# Designing a nanobody against an ECF sigma factor

Our target is an ECF-subfamily RNA polymerase sigma-70 factor from Actinomycetota: MVGEALEAQERFCAAAWPRLVGAMAHYCGDVHVAEELVQEALLRACRRWSHVSTLESPEGWTYRVAVNLANSAWRRRRAQRRARERHGPSGTVVDPDPVEDQLWVRSALRELSVEQREAVILRYLLDLSAEQAADVLGTTPGAVRARTHRAVERLRSQLRPSSVTTEEISDGQ

Our starting nanobody, numbered sequentially along its chain: QVQLVESGGGLVQAGGSLRLSCAASGSGLNYWGRGWYRQAPGKQRELVAAILLGEIIIYADSVKGRFTLSRDNAKNTVYLQMNSLKPEDTAVYYCNVHGFFQYWGQGTQVTVSS

Here is the predicted structure of the unmutated complex.
Amino acid sequence: MVGEALEAQERFCAAAWPRLVGAMAHYCGDVHVAEELVQEALLRACRRWSHVSTLESPEGWTYRVAVNLANSAWRRRRAQRRARERHGPSGTVVDPDPVEDQLWVRSALRELSVEQREAVILRYLLDLSAEQAADVLGTTPGAVRARTHRAVERLRSQLRPSSVTTEEISDGQ
Amino acid sequence: QVQLVESGGGLVQAGGSLRLSCAASGSGLNYWGRGWYRQAPGKQRELVAAILLGEIIIYADSVKGRFTLSRDNAKNTVYLQMNSLKPEDTAVYYCNVHGFFQYWGQGTQVTVSS
């Protein structure tokens, strides 16, 4: 029934919003941009709800849409910056940086490759299986597991080894 | 937006134990990391222990084997069990969460007398 589908759609959006904004903020580095991208991605999920609701992970699909939007915006921003550098100095260039970007964990995550970062976000922030993450990323579960392994090793190796020790959690998640 | 409340600090004799708690409340971003830093007078703030990505626990070398970090996700709380305390552990202990933004508690004093 239409009323039941609308209620399911509303429950999905309410539950997915905070998780997707958090994931996208970590991906793109700007919480306000993340909110705008997630809002657009959720709108697209709503327009295609009959299809999206049948997917194994509607949240994963919506995340992928938001990432694609972010990558398009990122490519435009990078091209504009290079064009300014080639055409000489701009007297007053204001490129807004994220306001509160003293994030130690965020800094470590930014040193991951884009593929490693996406794998970590899907697996740890969105709690997808390797199989689900592979479906979202258009790759294999083996590739997701390998990217996840390398990401964890890179994060571990970038901590101050002389003053810290790494230990796995033995009996929990 | 996120508020962190530390508790459990105080005065203890060398060799003793304390358990620090840090409860998080308020709205915010998904957290990558949670843990504890400390700062002694005249020194830089240093990492004590943290959980990264919900799986990786790290400890400063000076506390390894004596301190244990744990969590209770239902209460949104992180604990630091501090055993075999030494005068060198005297500091203000700050809990910390890393999401998109980094949040700090107000700090709790730990004083270890000889």
């Amino acid at each position: 029934m239409v009323g039941e589908a609308l209620e399911a759609q509303e429950r999905f959006c309410a539950a997915a919003w905070p998780r997707l904004v958090g994931a996208m903020a970590h991906y793109c580095g700007d919480v306000h941009v993340a909110e705008e991208l997630v809002q657009e991605a959720l709108l697209r999920a709503c327009r295609r709800w009959s299809h999206v609701s049948t997917l194994e992970s509607p949240e994963g699909w919506t995340y992928r849409v938001a990432v694609n939007l972010a990558n398009s915006a990122w490519r435009r921003r990078r091209a504009q910056r290079r064009a300014r550098e080639r055409h000489g100095p701009s007297g007053t260039v204001v490129d807004p940086d994220p306001v509160e970007d003293q994030l130690w964990v965020r800094s470590a995550l930014r040193e991951l490759s884009v593929e490693q970062r996406e794998a970590v976000i899907l697996r740890y922030l969105l709690d997808l299986s390797a199989e689900q993450a592979a479906d979202v990323l258009g790759t294999t579960p083996g590739a997701v597991r390998a990217r996840t392994h390398r990401a964890v090793e890179r994060l571990r190796s970038q901590l101050r080894p002389s003053s810290v020790t790494t230990e796995e959690i033995s009996d929990g998640q | 937006q996120v508020q962190l409340v530390e508790s459990g600090g105080g005065l203890v004799q060398a060799g003793g134990s304390l358990r620090l708690s840090c409860a998080a409340s308020g709205s915010g971003l998904n957290y990558w990391g949670r843990g504890w830093y400390r700062q002694a007078p005249g020194k830089q703030r240093e990492l004590v222990a943290a959980i990264l990505l919900g799986e990786i626990i790290i400890y400063a070398d000076s506390v390894k084997g004596r301190f244990t970090l744990s969590r209770d996700n239902a209460k949104n709380t992180v604990y630091l069990q501090m055993n075999s305390l030494k005068p060198e552990d005297t500091a203000v202990y700050y809990c910390n969460v890393h999401g998109f933004f980094q949040y700090w508690g107000q700090g709790t004093q730990v004083t270890v007398s000889s």

Every structure and every effect on binding here comes from computation, not experiment.

## 1. Position 32

With lysine in place of the binder's Trp32, predicted engagement with the target likely fades. This CDR1 tryptophan hydrogen-bonds to the target's His26 and lies against Val105, Leu109, Val120, Ile121 and Leu125. The variant cannot be placed reliably, probably because a slender, charged chain suits that greasy patch poorly.

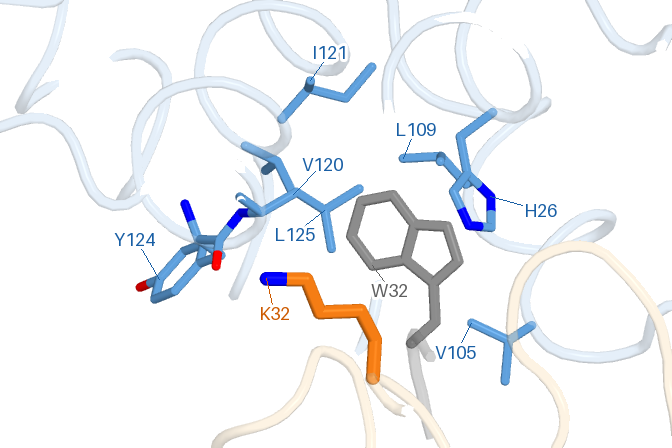
Lysine in place of Trp32, overlaid on the earlier pose near the target's His26, Val120 and Leu125, with the old side chain gray, the new orange and target residues blue. Throughout, dashed lines are the polar contacts of just the one model drawn; only those that persist from model to model count as bonds in the text.

## 2. Position 101

Glycine in place of Phe101 may leave predicted binding about as strong as the baseline's. The CDR3 ring's contact with the target's Val31 disappears and the binder shifts, so that contact seems dispensable. We keep phenylalanine.

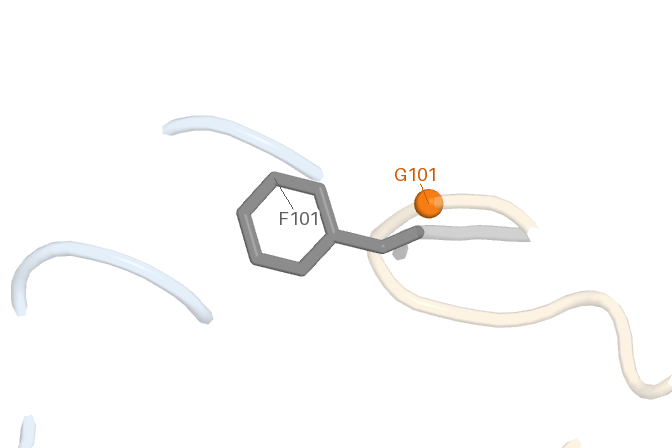
Glycine in place of Phe101, with the old binder overlaid on the new pose.

## 3. Position 53

Here we examine threonine in place of Leu53, and modelled binding is diminished. In CDR2, leucine nestles against the target's Val120, Tyr124 and Leu155. Threonine, perhaps too short and polar for them, leaves the pose uncertain.

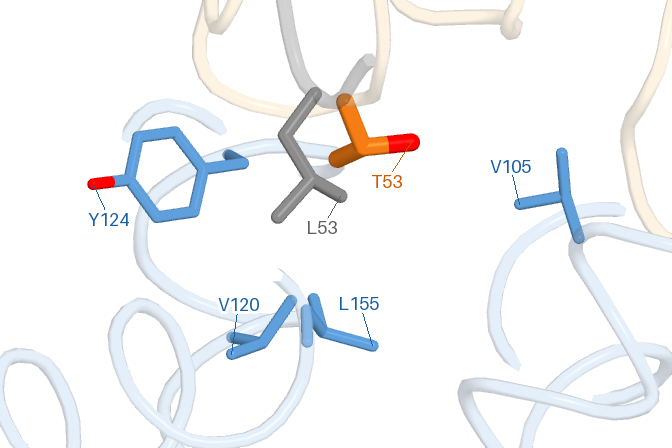
Threonine in place of Leu53, overlaid on the earlier pose near the target's Val120, Tyr124 and Leu155.

## 4. Position 59

With isoleucine in place of Tyr59, predicted engagement likely holds steady. This CDR2 position goes from no lasting contact to grazing the target's Thr165, while the binder's His98 leaves the target's Trp104. The baseline stands.

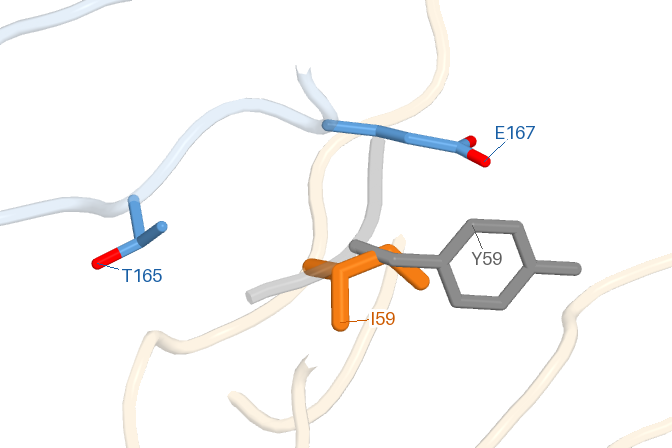
Isoleucine in place of Tyr59, near the target's Thr165 and Glu167.

## 5. Positions 51, 57 and 101

Threonine in place of Ile51, proline in place of Ile57 and arginine in place of Phe101 may together weaken predicted binding. Only the phenylalanine had a steady partner, the target's Val31, and now no dependable pose emerges. Proline might distort CDR2, but we cannot separate the swaps.

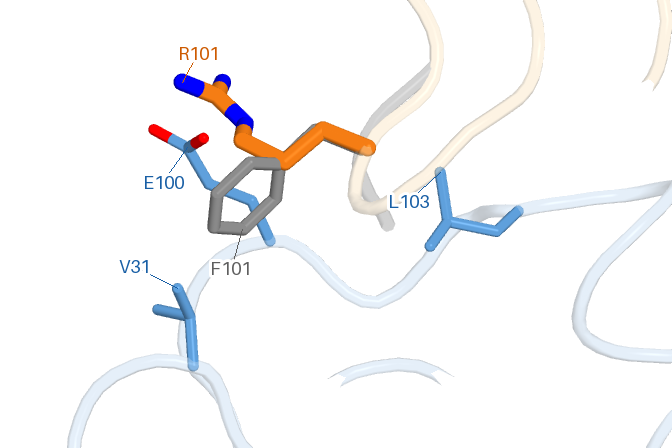
Arginine in place of Phe101, overlaid on the earlier pose near the target's Val31, Glu100 and Leu103.

## 6. Positions 51, 53 and 58

Now consider phenylalanine in place of Ile51, proline in place of Leu53 and leucine in place of Ile58. Modelled binding drops, with no trustworthy pose. We have disturbed Leu53's hydrophobic contacts and Ile58's contact with the target's Leu159. Losing Leu53 could matter, as in round 3, though any of the swaps may contribute.

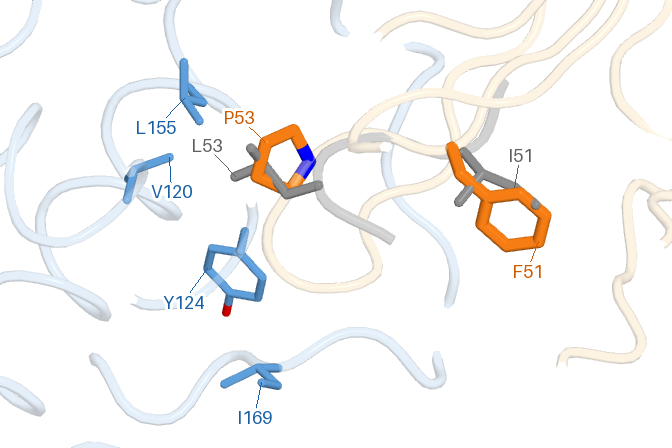
Proline in place of Leu53 and phenylalanine in place of Ile51, near the target's Val120, Tyr124 and Leu155.

## 7. Position 33

With leucine in place of Gly33, predicted engagement likely intensifies. Glycine offered no side chain, whereas leucine reaches from CDR1 to the target's Trp104, plausibly burying more of its ring.

The binder resettles: its Leu52 and His98 leave that tryptophan, Ile58 leaves the target's Leu159, Phe101 meets Pro18, and Glu55 gains a backbone hydrogen bond with Arg156. This is our new baseline.

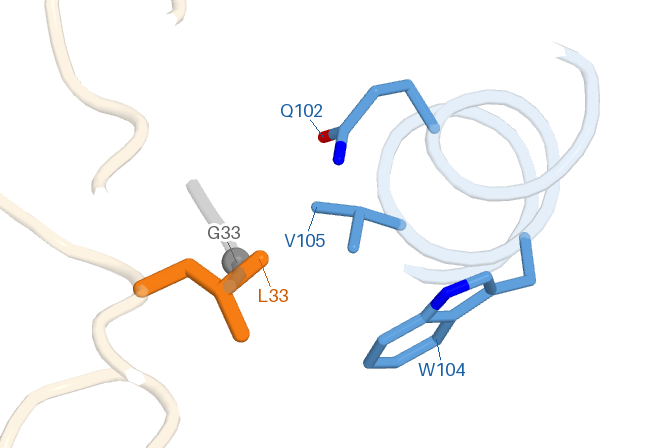
Leucine in place of Gly33, near the target's Gln102, Trp104 and Val105.

## 8. Position 58

Lysine in place of Ile58 may make the binder more potent than the baseline, by prediction. Both CDR2 side chains rest on the target's Trp104. The pose moves, and the binder's Glu55 loses its Val152 contact and Arg156 hydrogen bond. Lysine can pair favorably with aromatic rings, but the contacts don't explain the gain. We carry it forward.

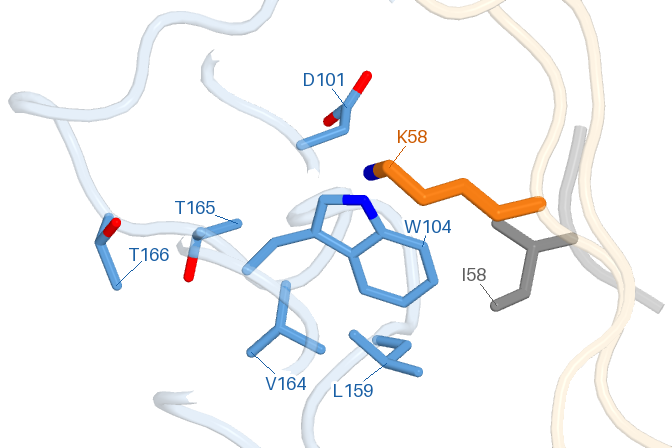
Lysine in place of Ile58, near the target's Asp101, Trp104 and Leu159.

## 9. Position 98

Here we examine glutamate in place of His98, and modelled binding is enhanced. In CDR3, histidine only brushed the target's His26 and Gln102. Glutamate sits against His26 and forms a salt bridge with Arg106, so complementary charge is a likely reason. The binder's Asn30 also gains a hydrogen bond to the backbone of the target's Leu125. Glutamate joins the baseline.

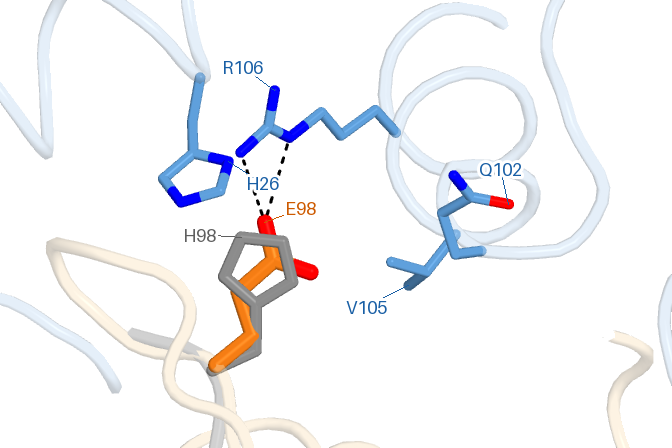
Glutamate in place of His98, near the target's His26 and Arg106.

## 10. Positions 29, 31 and 102

With serine in place of Leu29, phenylalanine in place of Tyr31 and asparagine in place of the binder's Gln102, predicted engagement likely strengthens. Neither CDR1 position makes steady contact, before or after. Position 102 goes from skimming the target's Gln102 and Leu103 to skimming Leu103 and Arg106. Framework Tyr37 now hydrogen-bonds to the backbone of the target's Trp104. Nothing here singles out a cause, and we keep all three.

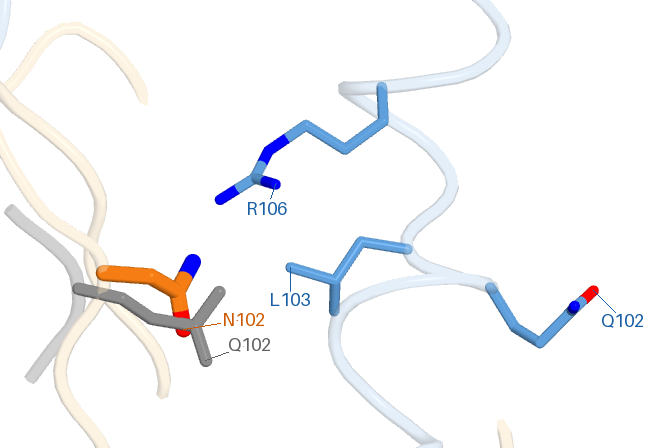
Asparagine in place of the binder's Gln102, near the target's Gln102, Leu103 and Arg106.

## 11. Positions 56, 57 and 99

Valine in place of Ile56, serine in place of Ile57 and phenylalanine in place of Gly99 may lower predicted potency. Position 56 trades the target's Val152 for Arg156, while 57 stays peripheral. Gly99's backbone hydrogen bond to the target's His26 vanishes, and phenylalanine merely grazes Arg19 and Leu125. Added bulk might be displacing CDR3, though the swaps are not tested separately.

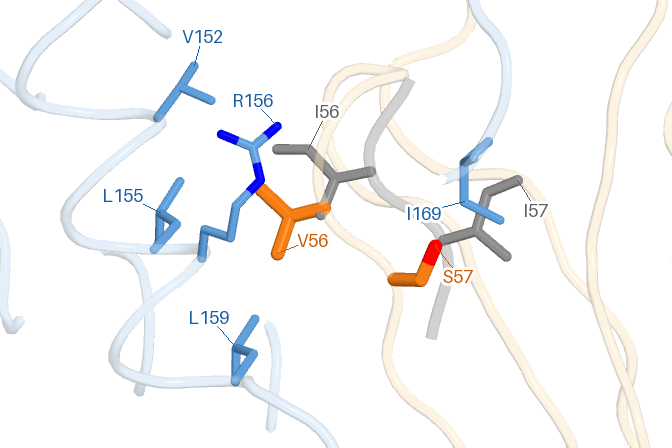
Valine in place of Ile56 and serine in place of Ile57, near the target's Val152, Leu155, Arg156 and Leu159.

## 12. Positions 53, 98 and 102

Consider arginine in place of Leu53, serine in place of Glu98 and threonine in place of Asn102. Modelled binding falls sharply, and the pose becomes unreliable. We have replaced both the leucine against the target's Tyr124 and the acid paired with Arg106, besides a marginal contact at 102. Either major loss could matter.

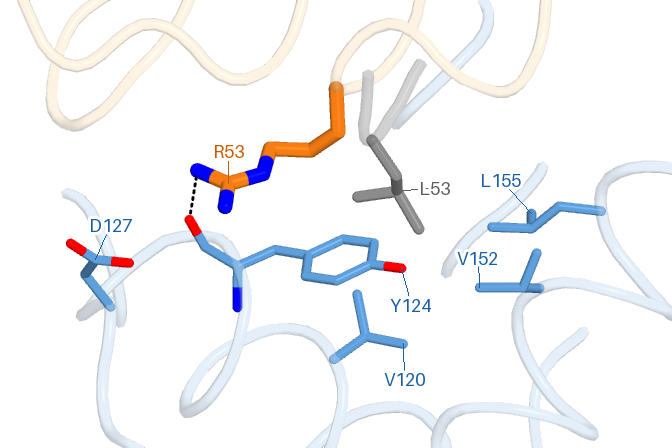
Arginine in place of Leu53, near the target's Val120, Tyr124 and Asp127.

## 13. Position 57

With leucine in place of Ile57, predicted engagement likely stays level. A glancing contact with the target's Leu159 goes, and the binder's Glu55 picks up Val152 while two framework contacts lapse. This CDR2 side chain seems to contribute little directly. We keep the baseline.

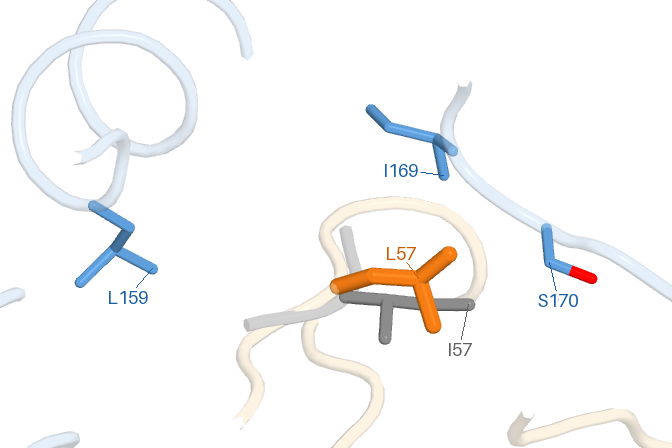
Leucine in place of Ile57, near the target's Leu159 and Ile169.

## 14. Position 98

Glutamine in place of Glu98 may render the binder less potent in the model. Similar in size but neutral, it gives up the target's His26 and the Arg106 salt bridge, only brushing Gln102 and Val105. Together with round 9, this suggests the charge itself matters.

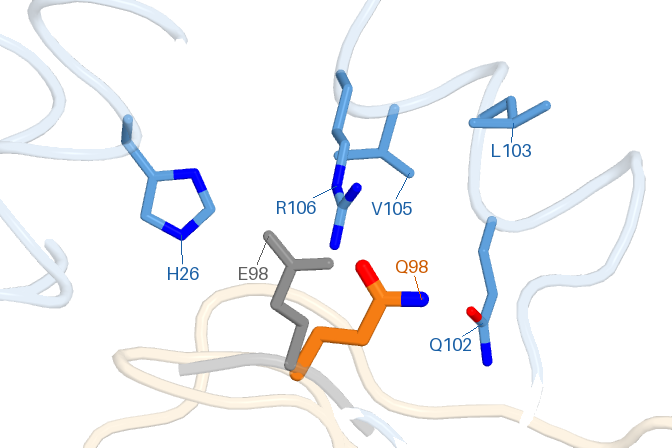
Glutamine in place of Glu98, near the target's His26, Val105 and Arg106.

## 15. Position 100

Here we examine tyrosine in place of Phe100, and predicted binding is reduced. In the baseline, this CDR3 ring sits among the target's Arg19, Gly22, Ala23, Leu125 and Leu126. Tyrosine adds a hydrogen bond to Leu125's backbone but loses Gly22 and Ala23. Apparently the new bond does not repay the looser fit.

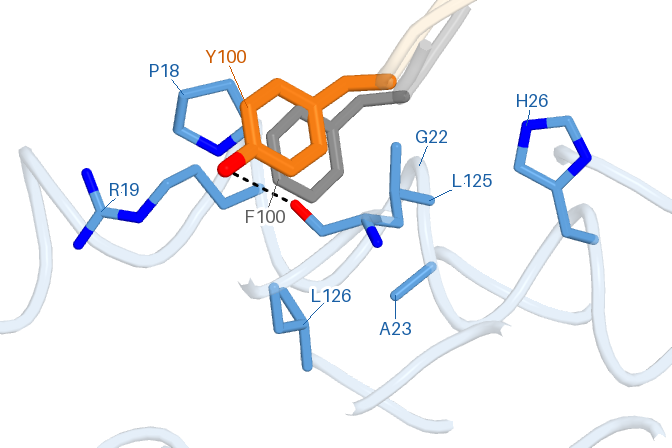
Tyrosine in place of Phe100, near the target's Arg19, Gly22, Ala23 and Leu125.

## 16. Positions 50, 55 and 102

With valine in place of Ala50, tyrosine in place of Glu55 and glutamate in place of Asn102, predicted engagement likely fades steeply. Tyrosine touches the target's Val152 and Ile169 but forfeits Glu55's salt bridge with Arg156, and glutamate only skims Arg106. The binder's positions 33, 37 and 50 all lose their hold on the target's Trp104. These losses probably add up, though we cannot apportion them.

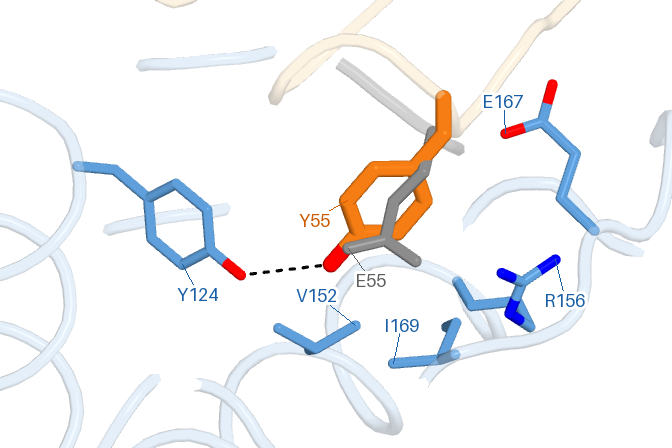
Tyrosine in place of Glu55, near the target's Val152, Arg156 and Ile169.

## 17. Position 100

Asparagine in place of Phe100 may make the binder far less potent, by prediction. Of the ring's partners on the target, only Arg19 remains. Since tyrosine cost less, this site seems to want a large, nonpolar ring.

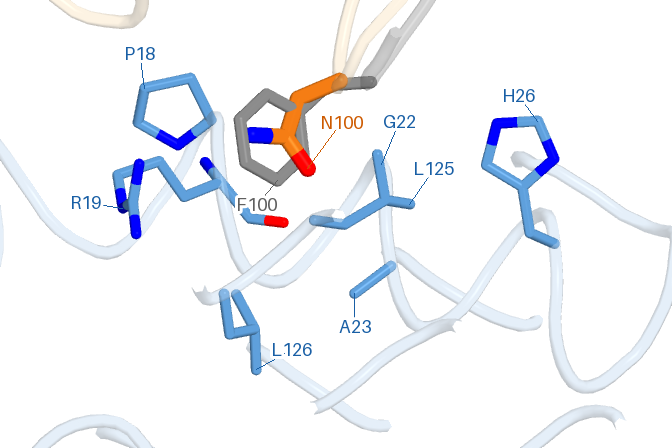
Asparagine in place of Phe100, near the target's Arg19, Gly22, Leu125 and Leu126.

## 18. Positions 53, 56 and 101

Consider valine in place of Leu53, tyrosine in place of Ile56 and valine in place of Phe101. Modelled binding is greatly diminished. Position 53 still touches the target's Tyr124, but 56 exchanges Val152, Leu155 and Leu159 for Arg156, and 101 leaves Pro18 and Gly22. The binder shifts, pulling its Leu47 and Ala50 off the target's Trp104. Lost hydrophobic packing is a plausible cause, with no single swap isolated.

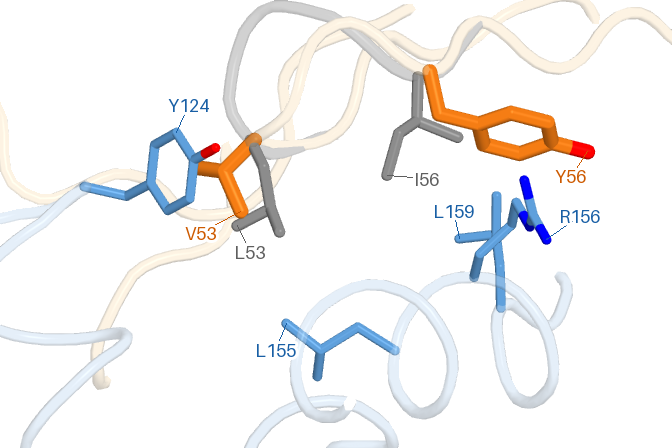
Tyrosine in place of Ile56 and valine in place of Leu53, with the old binder overlaid on the new pose near the target's Tyr124, Leu155, Arg156 and Leu159.

## What this target wants

Our best design comes from round 10 and carries Ser29, Phe31, Leu33, Lys58, Glu98 and Asn102. It is predicted to bind far better than the start, with moderate confidence in the interface.

Its sequence is: QVQLVESGGGLVQAGGSLRLSCAASGSGSNFWLRGWYRQAPGKQRELVAAILLGEIIKYADSVKGRFTLSRDNAKNTVYLQMNSLKPEDTAVYYCNVEGFFNYWGQGTQVTVSS

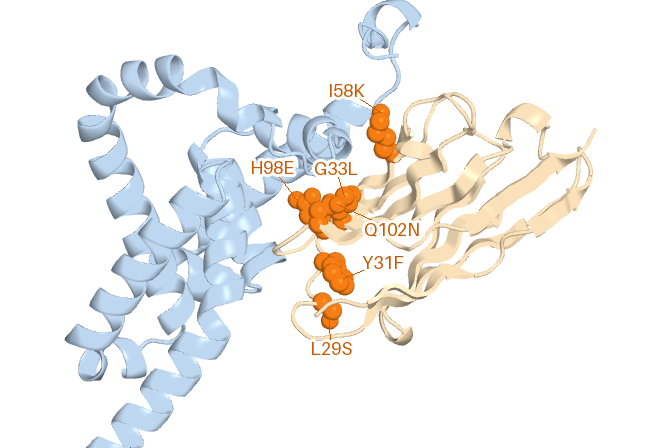
The final complex, with the target pale blue, the binder pale orange and side chains that differ from the start shown as orange spheres.

The predictions favor broad hydrophobic coverage of the target's helices. On the binder, that means tryptophan at 32 against the patch around the target's Val120 and Leu125, leucine at 53 against Tyr124, and phenylalanine at 100 between Gly22 and Leu126. The target's Trp104 is a hub, met by the binder's Leu33 and Lys58 along with Tyr37, Leu47, Ala50 and Leu52.

They also favor negative charge at the binder's position 98, facing the target's Arg106. The binder's Glu55, Ile56 and Gly99 look worth keeping, though they change only alongside other swaps, while 57 and 59 appear more forgiving.

What the predictions disfavor is lysine at 32, threonine at 53, a neutral residue at 98, and added polarity at 100, even when it brings a new hydrogen bond.